Researcher: An arginine at the end of a greasy helix marks this site on the probable peptidyl-tRNA hydrolase 2 of Schizosaccharomyces pombe.

The target is: MKVPFVNFMISSFPAAVLVGAVVGFMIGRKYSVADASRGYSSKNANKASNPEKESPVSVSNDEDSESETELLDMLKGNSSLAALALAEGQTKMVLVVRTDLGMTKGKIAAQCAHAALACYKIASAVDPDLVRIWENAGQAKITLQAQTEETLELLQAQAMSLGLCARVIHDAGRTQIASGSATVLGIGPGPVSVINEVTGSLKLF

The starting 73-residue minibinder is: SEENELELMEIHQRKEARIMSIAFRFLEEFFKNPGMSDEEEKELFENFLKQVSEAYADFAKELREFMEEVKKQ

Structure prediction before any mutation:
Amino acid sequence: MKVPFVNFMISSFPAAVLVGAVVGFMIGRKYSVADASRGYSSKNANKASNPEKESPVSVSNDEDSESETELLDMLKGNSSLAALALAEGQTKMVLVVRTDLGMTKGKIAAQCAHAALACYKIASAVDPDLVRIWENAGQAKITLQAQTEETLELLQAQAMSLGLCARVIHDAGRTQIASGSATVLGIGPGPVSVINEVTGSLKLF
Amino acid sequence: SEENELELMEIHQRKEARIMSIAFRFLEEFFKNPGMSDEEEKELFENFLKQVSEAYADFAKELREFMEEVKKQ
């Protein structure tokens, strides 16, 4: 007896959505403050220097700018993936394509683009230093192949266990569970050594 | 097989329940302490990420063992 709920559980990753929501919430708070500081480059023009009779607002000066820059630097400096990427000098993003679905070349290209953008959005929020290192090195992207959805699911779990961004792209077309077939898994960007622990045995596409 | 499908569902359910628990405890701690310093927030968030990574490591191990078991059938 097959239960549609079991198929839904296999093809769905609500935990990944929940983790992404928490990560986005925490990083968005820090980036929102950092963006305000960066846009503050017009210098003190926005600073309310109100009543000279009373103490000036001392909190707004050095602490806001330096504390937030220092916090961002600390967060960036504490990323083990970014540190490893600097030490090794090589990074990549991997796109694992399902070759068993009969997708056309154009469809595969579009799904790979979706996967790359999805990984870029999340990784930029979680580990902007790693993304910057990868971008400055040319944004290397490698396409690999896999034959089953179960393989993509295992690879995604392995990547997540190592702290890598890993995003599955679904094709729109399944109507029973609100998700389509898994088509491409994007992993990274990340240090080549860490990426290879997950995908090193896969064939090129 | 029905037994394989049930086992796979249980593997997924354990991962989902564990991640939900980790996220709930993080949010509870975060909102319970609205005056946290930047260092305290960083530590809380780093612990959250570590627990998530550990949960996915256990899930990957269970899934791999399950897939190998099914191959032997």
């Amino acid at each position: 007896m097959k239960v549609p709920f079991v198929n839904f559980m296999i093809s769905s990753f609500p935990a990944a959505v929940l983790v992404g929501a928490v990560v986005g919430f925490m990083i968005g708070r820090k980036y929102s403050v950092a963006d305000a500081s960066r846009g503050y480059s017009s210098k003190n023009a926005n600073k309310a220097s109100n009543p000279e009779k009373e103490s000036p607002v001392s909190v707004s000066n050095d602490e806001d700018s330096e504390s937030e820059t220092e916090l961002l630097d600390m967060l960036k400096g504490n990323s083990s993936l970014a540190a490893l990427a600097l030490a090794e000098g090589q990074t990549k993003m991997v796109l694992v394509v399902r070759t068993d679905l009969g997708m056309t070349k154009g469809k595969i290209a579009a799904q790979c683009a979706h996967a790359a953008l999805a990984c870029y959005k999340i990784a930029s929020a979680v580990d902007p230093d790693l993304v910057r290192i990868w971008e400055n090195a040319g944004q290397a992207k490698i396409t690999l192949q896999a034959q089953t959805e179960e393989t993509l699911e295992l690879l995604q779990a392995q990547a997540m266990s190592l702290g890598l961004c890993a995003r599955v792209i679904h094709d729109a077309g399944r109507t029973q569970i609100a998700s389509g077939s898994a088509t491409v898994l994007g992993i990274g960007p990340g240090p080549v050594s860490v990426i290879n622990e997950v995908t090193g045995s896969l064939k090129l596409f | 097989s029905e037994e394989n499908e049930l086992e796979l569902m249980e593997i997924h359910q354990r991962k989902e329940a564990r991640i939900m628990s980790i996220a709930f405890r993080f949010l509870e701690e975060f909102f319970k302490n609205p005056g946290m310093s930047d260092e305290e927030e960083k530590e809380l968030f780093e612990n959250f990420l570590k627990q998530v990574s550990e949960a996915y490591a256990d899930f990957a191990k269970e899934l791999r063992e399950f897939m190998e078991e099914v191959k032997k059938q």

How do they meet?

Modeller: Two binder helices cover the target's hydrophobic stretch from Pro14 to Met26, the nearby Arg29, and a partly acidic helix from Glu150 to Ser161. All structures and outcomes here are computed predictions rather than measurements. Substituted residues are always the binder's, and those they touch are the target's.

Researcher: The first step is Phe26Tyr with Ser53Asp. Phe26 rests on Val22 and Met26, and Ser53 on Ser161. Does this variant retain less affinity than its parent, the best design so far?

Modeller: Yes, far less is predicted, and no reliable pose emerges. A hydroxyl may be unwelcome in that greasy patch, or a carboxylate beside Ser161.

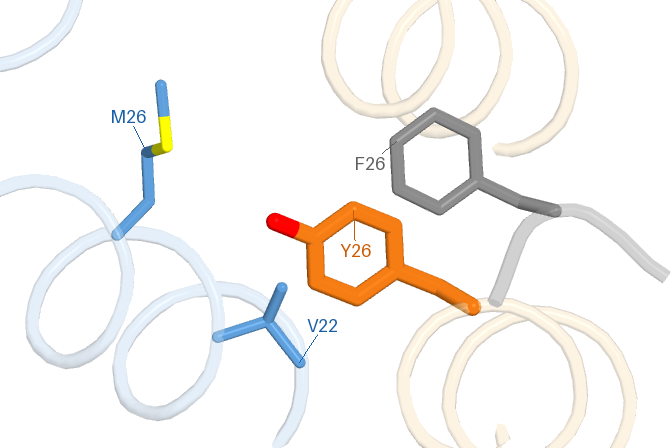
Phe26Tyr is shown with the old side chain gray, the new one orange, and target Val22 and Met26 blue. Only one of the repeated predictions is pictured each time, with dashes for its possible hydrogen bonds; some don't hold up in repeat predictions, and the text doesn't count them.

Researcher: Glu5 grazes the target's N-terminus, while His12 touches Ile10 and hydrogen-bonds to Glu153. Glu5Tyr, His12Phe and Ser53Asn: keep or toss?

Modeller: Toss; predicted binding worsens, and the placement is uncertain. Phenylalanine may be too bulky or nonpolar beside Glu153, though any of the three could be responsible.

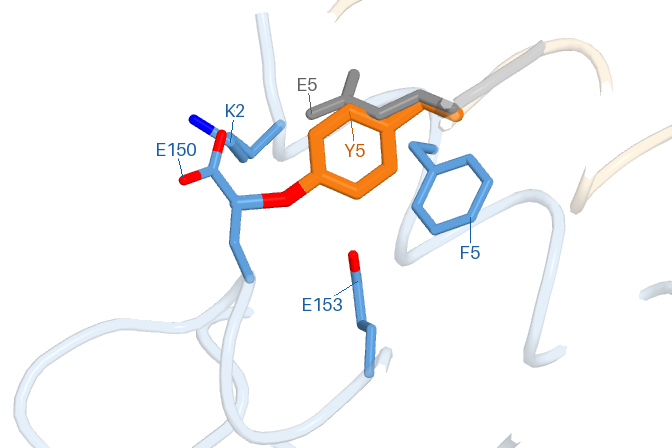
Glu5Tyr appears with target Lys2, Phe5, Glu150 and Glu153, the old binder overlaid on the new pose.

Researcher: Glu2 has no lasting contact, and Ala57 only brushes Ser161. What happens to affinity with Glu2Leu and Ala57Thr?

Modeller: Predicted affinity falls. Neither new side chain gains a partner. Elsewhere, binder Met20 leaves Leu18, but the contacts offer no clear cause.

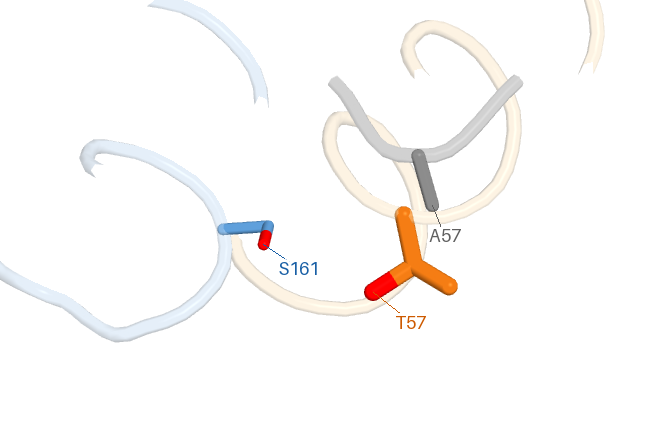
Ala57Thr is shown beside target Ser161.

Researcher: Met67 lies against Glu150 and Leu154. What's the likely effect of Met67Asn with Glu2Ser?

Modeller: Likely a slight loss in predicted binding. Ser2 skims Lys2, and Asn67 hydrogen-bonds to Glu150 but gives up Leu154. The polar bond may not quite repay the lost hydrophobic contact.

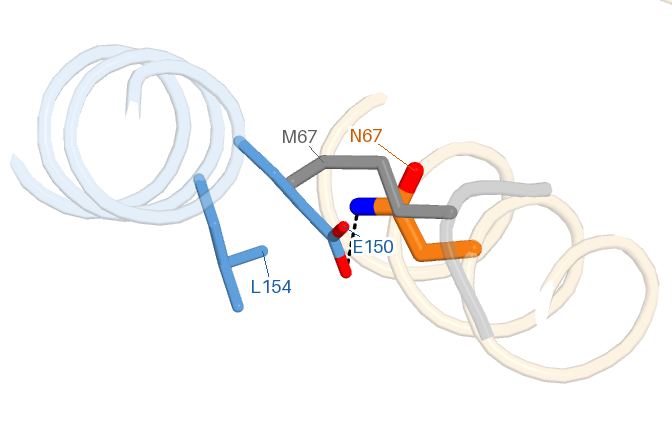
Met67Asn is shown with target Glu150 and Leu154.

Researcher: Leu63 sits on Glu153 and Leu154. After Leu63Trp and Ala57Gly, does the binder hold more or less avidly?

Modeller: Less avidly, the prediction suggests, with no dependable pose. Tryptophan could crowd the target helix, and glycine could loosen the binder's own.

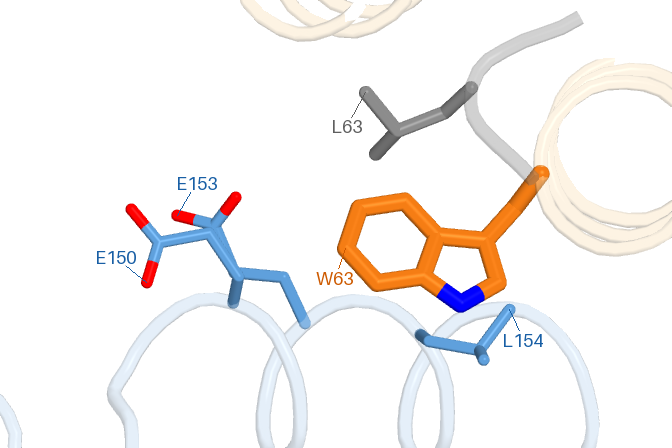
Leu63Trp appears with target Glu150, Glu153 and Leu154.

Researcher: Tyr56 covers Ala157, Met160 and Ser161, whereas Glu46 hardly reaches Asn78. Does a variant with Glu46Ser and Tyr56Val retain less affinity?

Modeller: Yes, it is predicted to retain less, and its position is unresolved. Valine probably cannot span the surface that the ring covers.

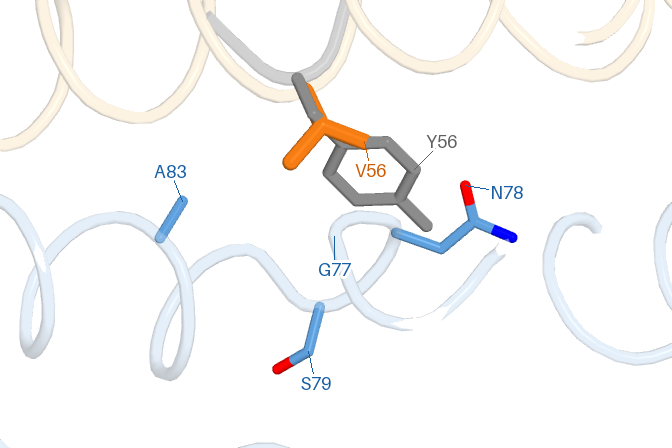
Tyr56Val appears with target Gly77, Asn78, Ser79 and Ala83, the old binder overlaid on the new pose.

Researcher: Ala60 nestles against Ala157 and Gln158. Tyr56Leu with Ala60Trp: keep or toss?

Modeller: Toss; computed binding worsens, again without a trustworthy pose. This step removes the ring at 56 and adds bulk where the helices approach closely, and either could hurt.

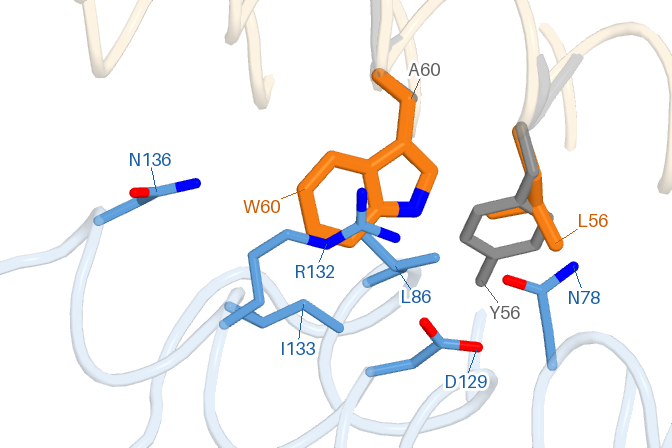
Ala60Trp and Tyr56Leu appear with target Asn78, Leu86, Asp129, Arg132, Ile133 and Asn136, the old binder overlaid on the new pose.

Researcher: Leu8 just brushes Ile10, Ile19 rests on Ala15, and Ser53 on Ser161. What happens when Leu8Arg, Ile19Val and Ser53Arg are introduced?

Modeller: Predicted affinity rises, and this becomes the parent. Arg8 forms a salt bridge with Glu150, Val19 keeps Ala15, and Arg53 reaches both Ser161 and Gly163. Binder Leu27 also meets Val22. A positive charge plausibly suits the acidic patch, but no single substitution can take the credit.

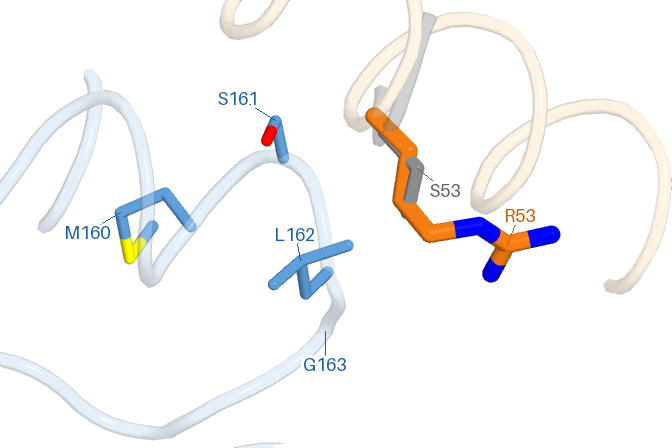
Ser53Arg is shown with target Met160, Ser161, Leu162 and Gly163.

Researcher: Glu16 touches Pro14 and Ala15, hydrogen-bonding to the latter's backbone, and Phe31 meets Phe25. What's the likely effect of Glu16Gln, Phe31Val and Ala60Lys?

Modeller: A large loss in binding is predicted, with no credible pose. Lysine, like tryptophan, may not fit at 60, and valine may leave Phe25 uncovered.

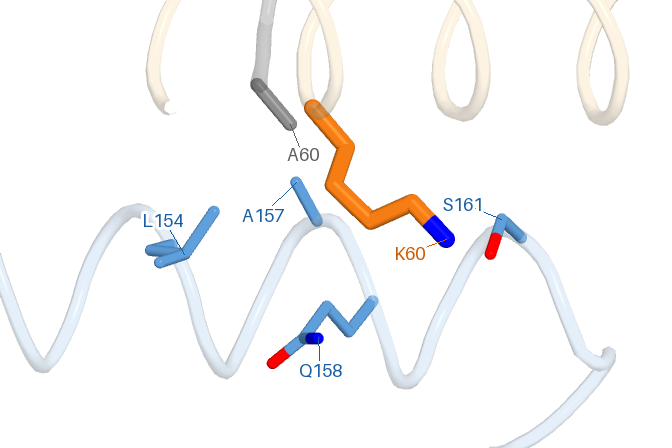
Ala60Lys appears with target Leu154, Ala157, Gln158 and Ser161.

Researcher: His12 still hydrogen-bonds to Glu153. After Glu2Asp and His12Asn, is binding more or less avid?

Modeller: Apparently neither; modelled binding looks unchanged, so the parent stays. Asp2 has no partner and Asn12 merely grazes Ile10, suggesting that the histidine's bond is dispensable.

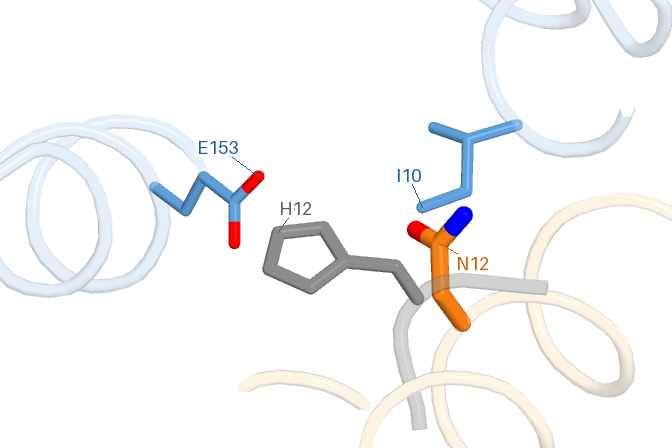
His12Asn is shown with target Ile10 and Glu153.

Researcher: Arg8 pairs with Glu150, and Arg53 lies along Ser161 and Gly163. Do Arg8Glu and Arg53Ala leave less affinity than the parent has?

Modeller: Yes, less is predicted. Glu8 puts a negative charge near Glu150 and Glu153, and Ala53 scarcely reaches Met160 and Ser161. Repulsion is a reasonable explanation, perhaps along with lost packing.

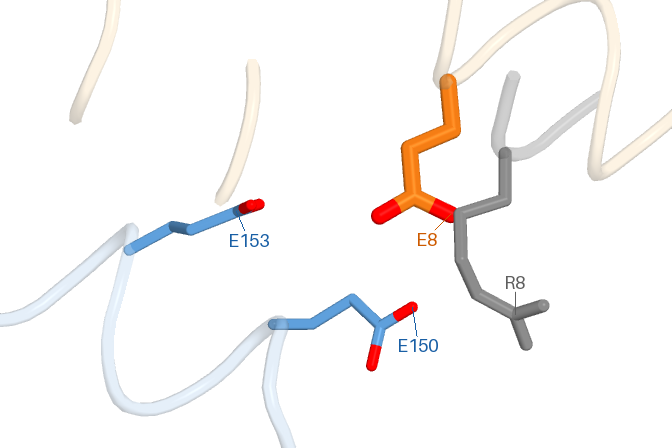
Arg8Glu appears beside target Glu150 and Glu153.

Researcher: Ala57 skims Ser161, and Arg64 leans on Leu154. Ala57Tyr with Arg64Gln: keep or toss?

Modeller: Either. Predicted binding is essentially unaffected, and the parent stays. Tyr57 settles on Ser161 and Gln64 keeps Leu154, so both positions seem tolerant.

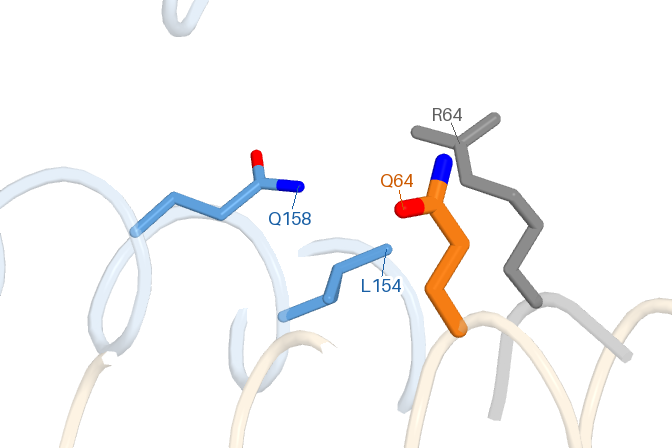
Arg64Gln is shown with target Leu154 and Gln158.

Researcher: Phe59 touches Ala157, and Glu16 has its bond to the Ala15 backbone. What happens to affinity with Glu16Leu and Phe59Trp?

Modeller: Computed affinity falls. Leu16 touches Ile10, Pro14 and Ala15, and Trp59 stays on Ala157, but binder Ala23 and Ala60 lose Leu18 and Gln158, respectively. The new shapes may prop the helices away from the target.

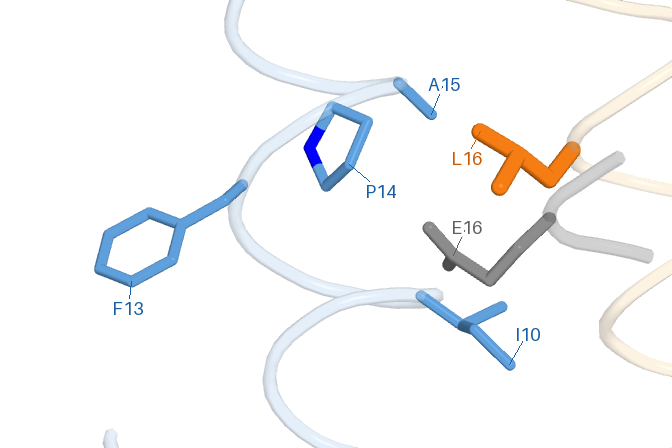
Glu16Leu appears with target Ile10, Phe13, Pro14 and Ala15.

Researcher: Phe45 sits on Val23 and Met26. What's the likely effect of Phe45Met together with Glu16Ala?

Modeller: Likely a gain in predicted binding, and both carry forward. Met45 keeps the same partners, while Ala16 gives up the backbone bond and only brushes Ser11. That bond seems unnecessary. A small residue at 16 or a flexible one at 45 may ease the fit, though the contacts don't settle it.

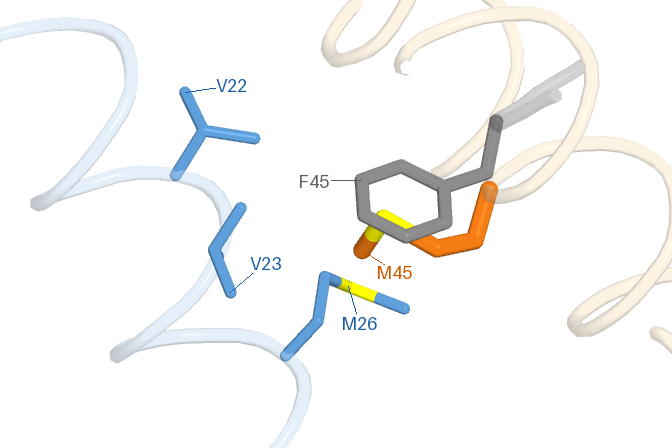
Phe45Met is shown with target Val22, Val23 and Met26.

Researcher: In this parent, His12 bonds to Glu153 and Glu46 has no regular partner. After His12Tyr and Glu46Gln, is binding more or less avid?

Modeller: Less avid, by the prediction. Tyr12 keeps the bond and adds Phe8, and Gln46 hydrogen-bonds to the Asp73 backbone. However, binder Phe31 loses Phe25 and binder Glu39 nears the like-charged Glu70, which may outweigh those additions.

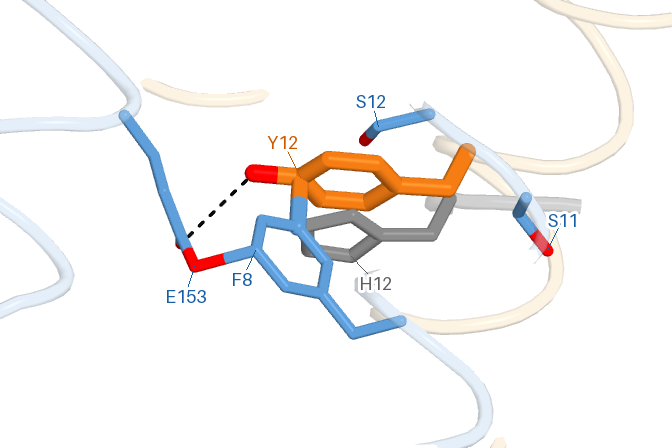
His12Tyr appears with target Phe8, Ser11, Ser12 and Glu153.

Researcher: Arg8 now bridges Glu150 and Glu153, Val19 touches Ala15, and Met45 covers Val23 and Met26. Does reverting them through Arg8Leu, Val19Ile and Met45Phe leave less affinity?

Modeller: No, about the same is predicted, and the parent stays. Ile19 and Phe45 keep those partners, while Leu8 only grazes Phe8. The salt bridges thus look optional, and Arg53 and Ala16 may matter more to the earlier gains, although offsetting effects are possible.

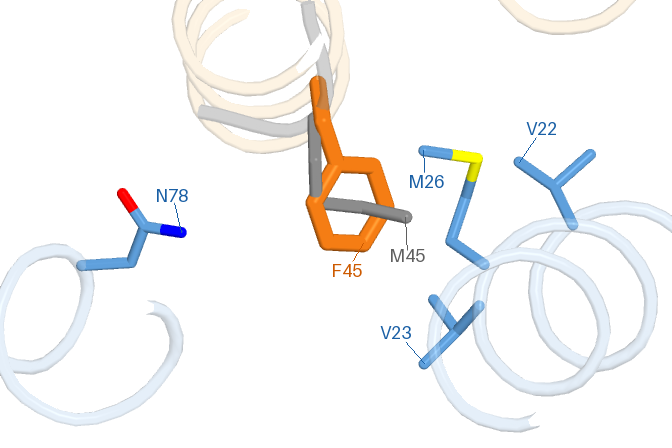
Met45Phe is shown with target Val22, Val23, Met26 and Asn78.

Researcher: Phe48 rests on target Val19 and Val22, and Arg53 on Ser161 and Gly163. Phe48Ile with Arg53Asn: keep or toss?

Modeller: Either. Modelled binding is about level, so the parent remains. The pose shifts, though: Ile48 meets Phe8, Asn53 keeps only Ser161, and binder Phe26 leaves Val22. New contacts with target Ser12 and Phe13 may compensate, so this says little about tolerance in the original pose.

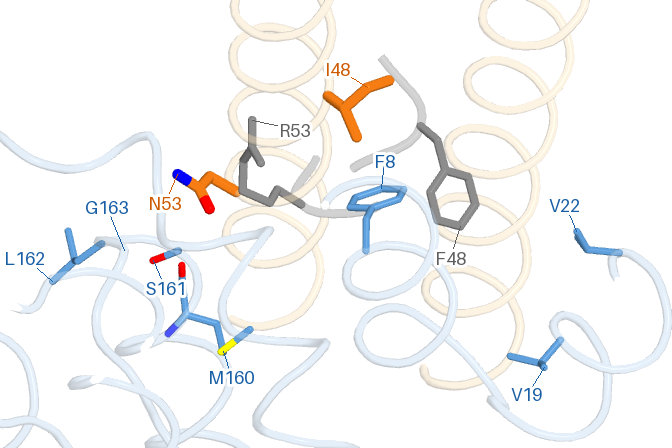
Arg53Asn and Phe48Ile appear with target Phe8, Val19, Val22 and Met160 through Gly163.

Researcher: Lys15 hydrogen-bonds to the Ser11 backbone, and Tyr56 covers Ala157, Met160 and Ser161. What happens with Lys15Trp and Tyr56Trp?

Modeller: Predicted affinity rises, and both are kept. Trp56 covers the same three residues, Trp15 lightly touches Ser12 and Ala15, and binder Met20 gains Pro14 and Ala15. A broader ring at 56 may cover that surface better, consistent with the valine and leucine variants, but Trp15 could contribute too.

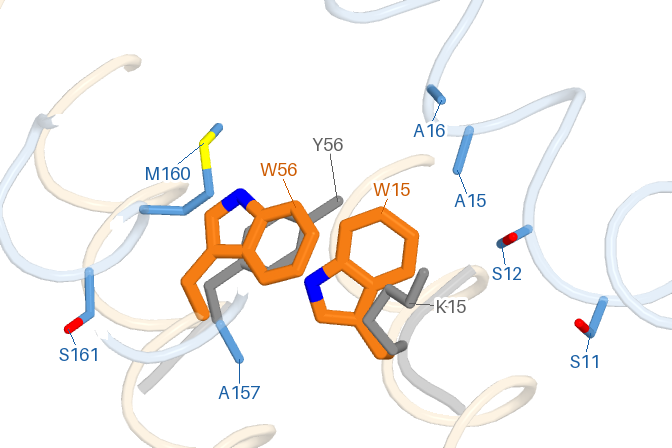
Tyr56Trp and Lys15Trp appear with target Ser11, Ser12, Ala15, Ala157, Met160 and Ser161.

Researcher: Which design is best overall?

Modeller: That one, carrying Leu8Arg, Lys15Trp, Glu16Ala, Ile19Val, Phe45Met, Ser53Arg and Tyr56Trp. It is predicted to bind far better than the start, with a confidently modelled interface.

Its sequence is: SEENELERMEIHQRWAARVMSIAFRFLEEFFKNPGMSDEEEKELMENFLKQVREAWADFAKELREFMEEVKKQ

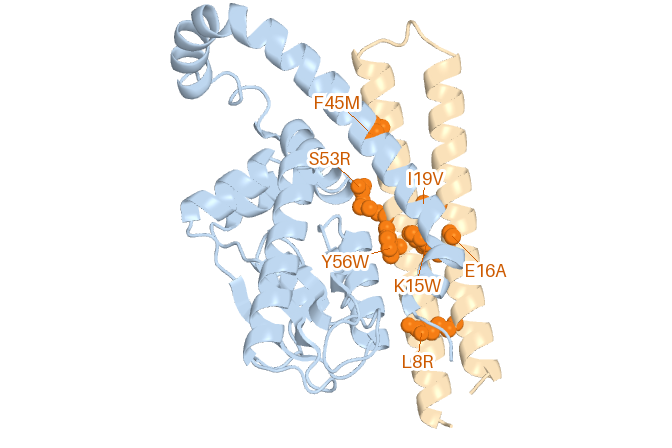
The whole final complex shows the target in pale blue and the binder in pale orange, with side chains that differ from the start as orange spheres.

Researcher: What does this target want from a binder?

Modeller: The predictions favor hydrophobic cover for its greasy helix, supplied by binder Val19, Met20, Ala23, Phe24, Phe26, Leu27, Phe30, Met45 and Phe48, with Glu41 pairing with target Arg29. Against the other helix, they favor a broad aromatic at binder position 56, a small residue at 60, and nonpolar Phe59, Leu63 and Met67. Alanine suits 16, and arginine suits 8 and 53 without appearing essential.

They argue against acids at 8 or 53, large residues at 60, smaller aliphatics at 56, phenylalanine or tyrosine at 12, tyrosine at 26, and tryptophan at 59 or 63. Each of these preferences is an inference, since every step changes several residues together.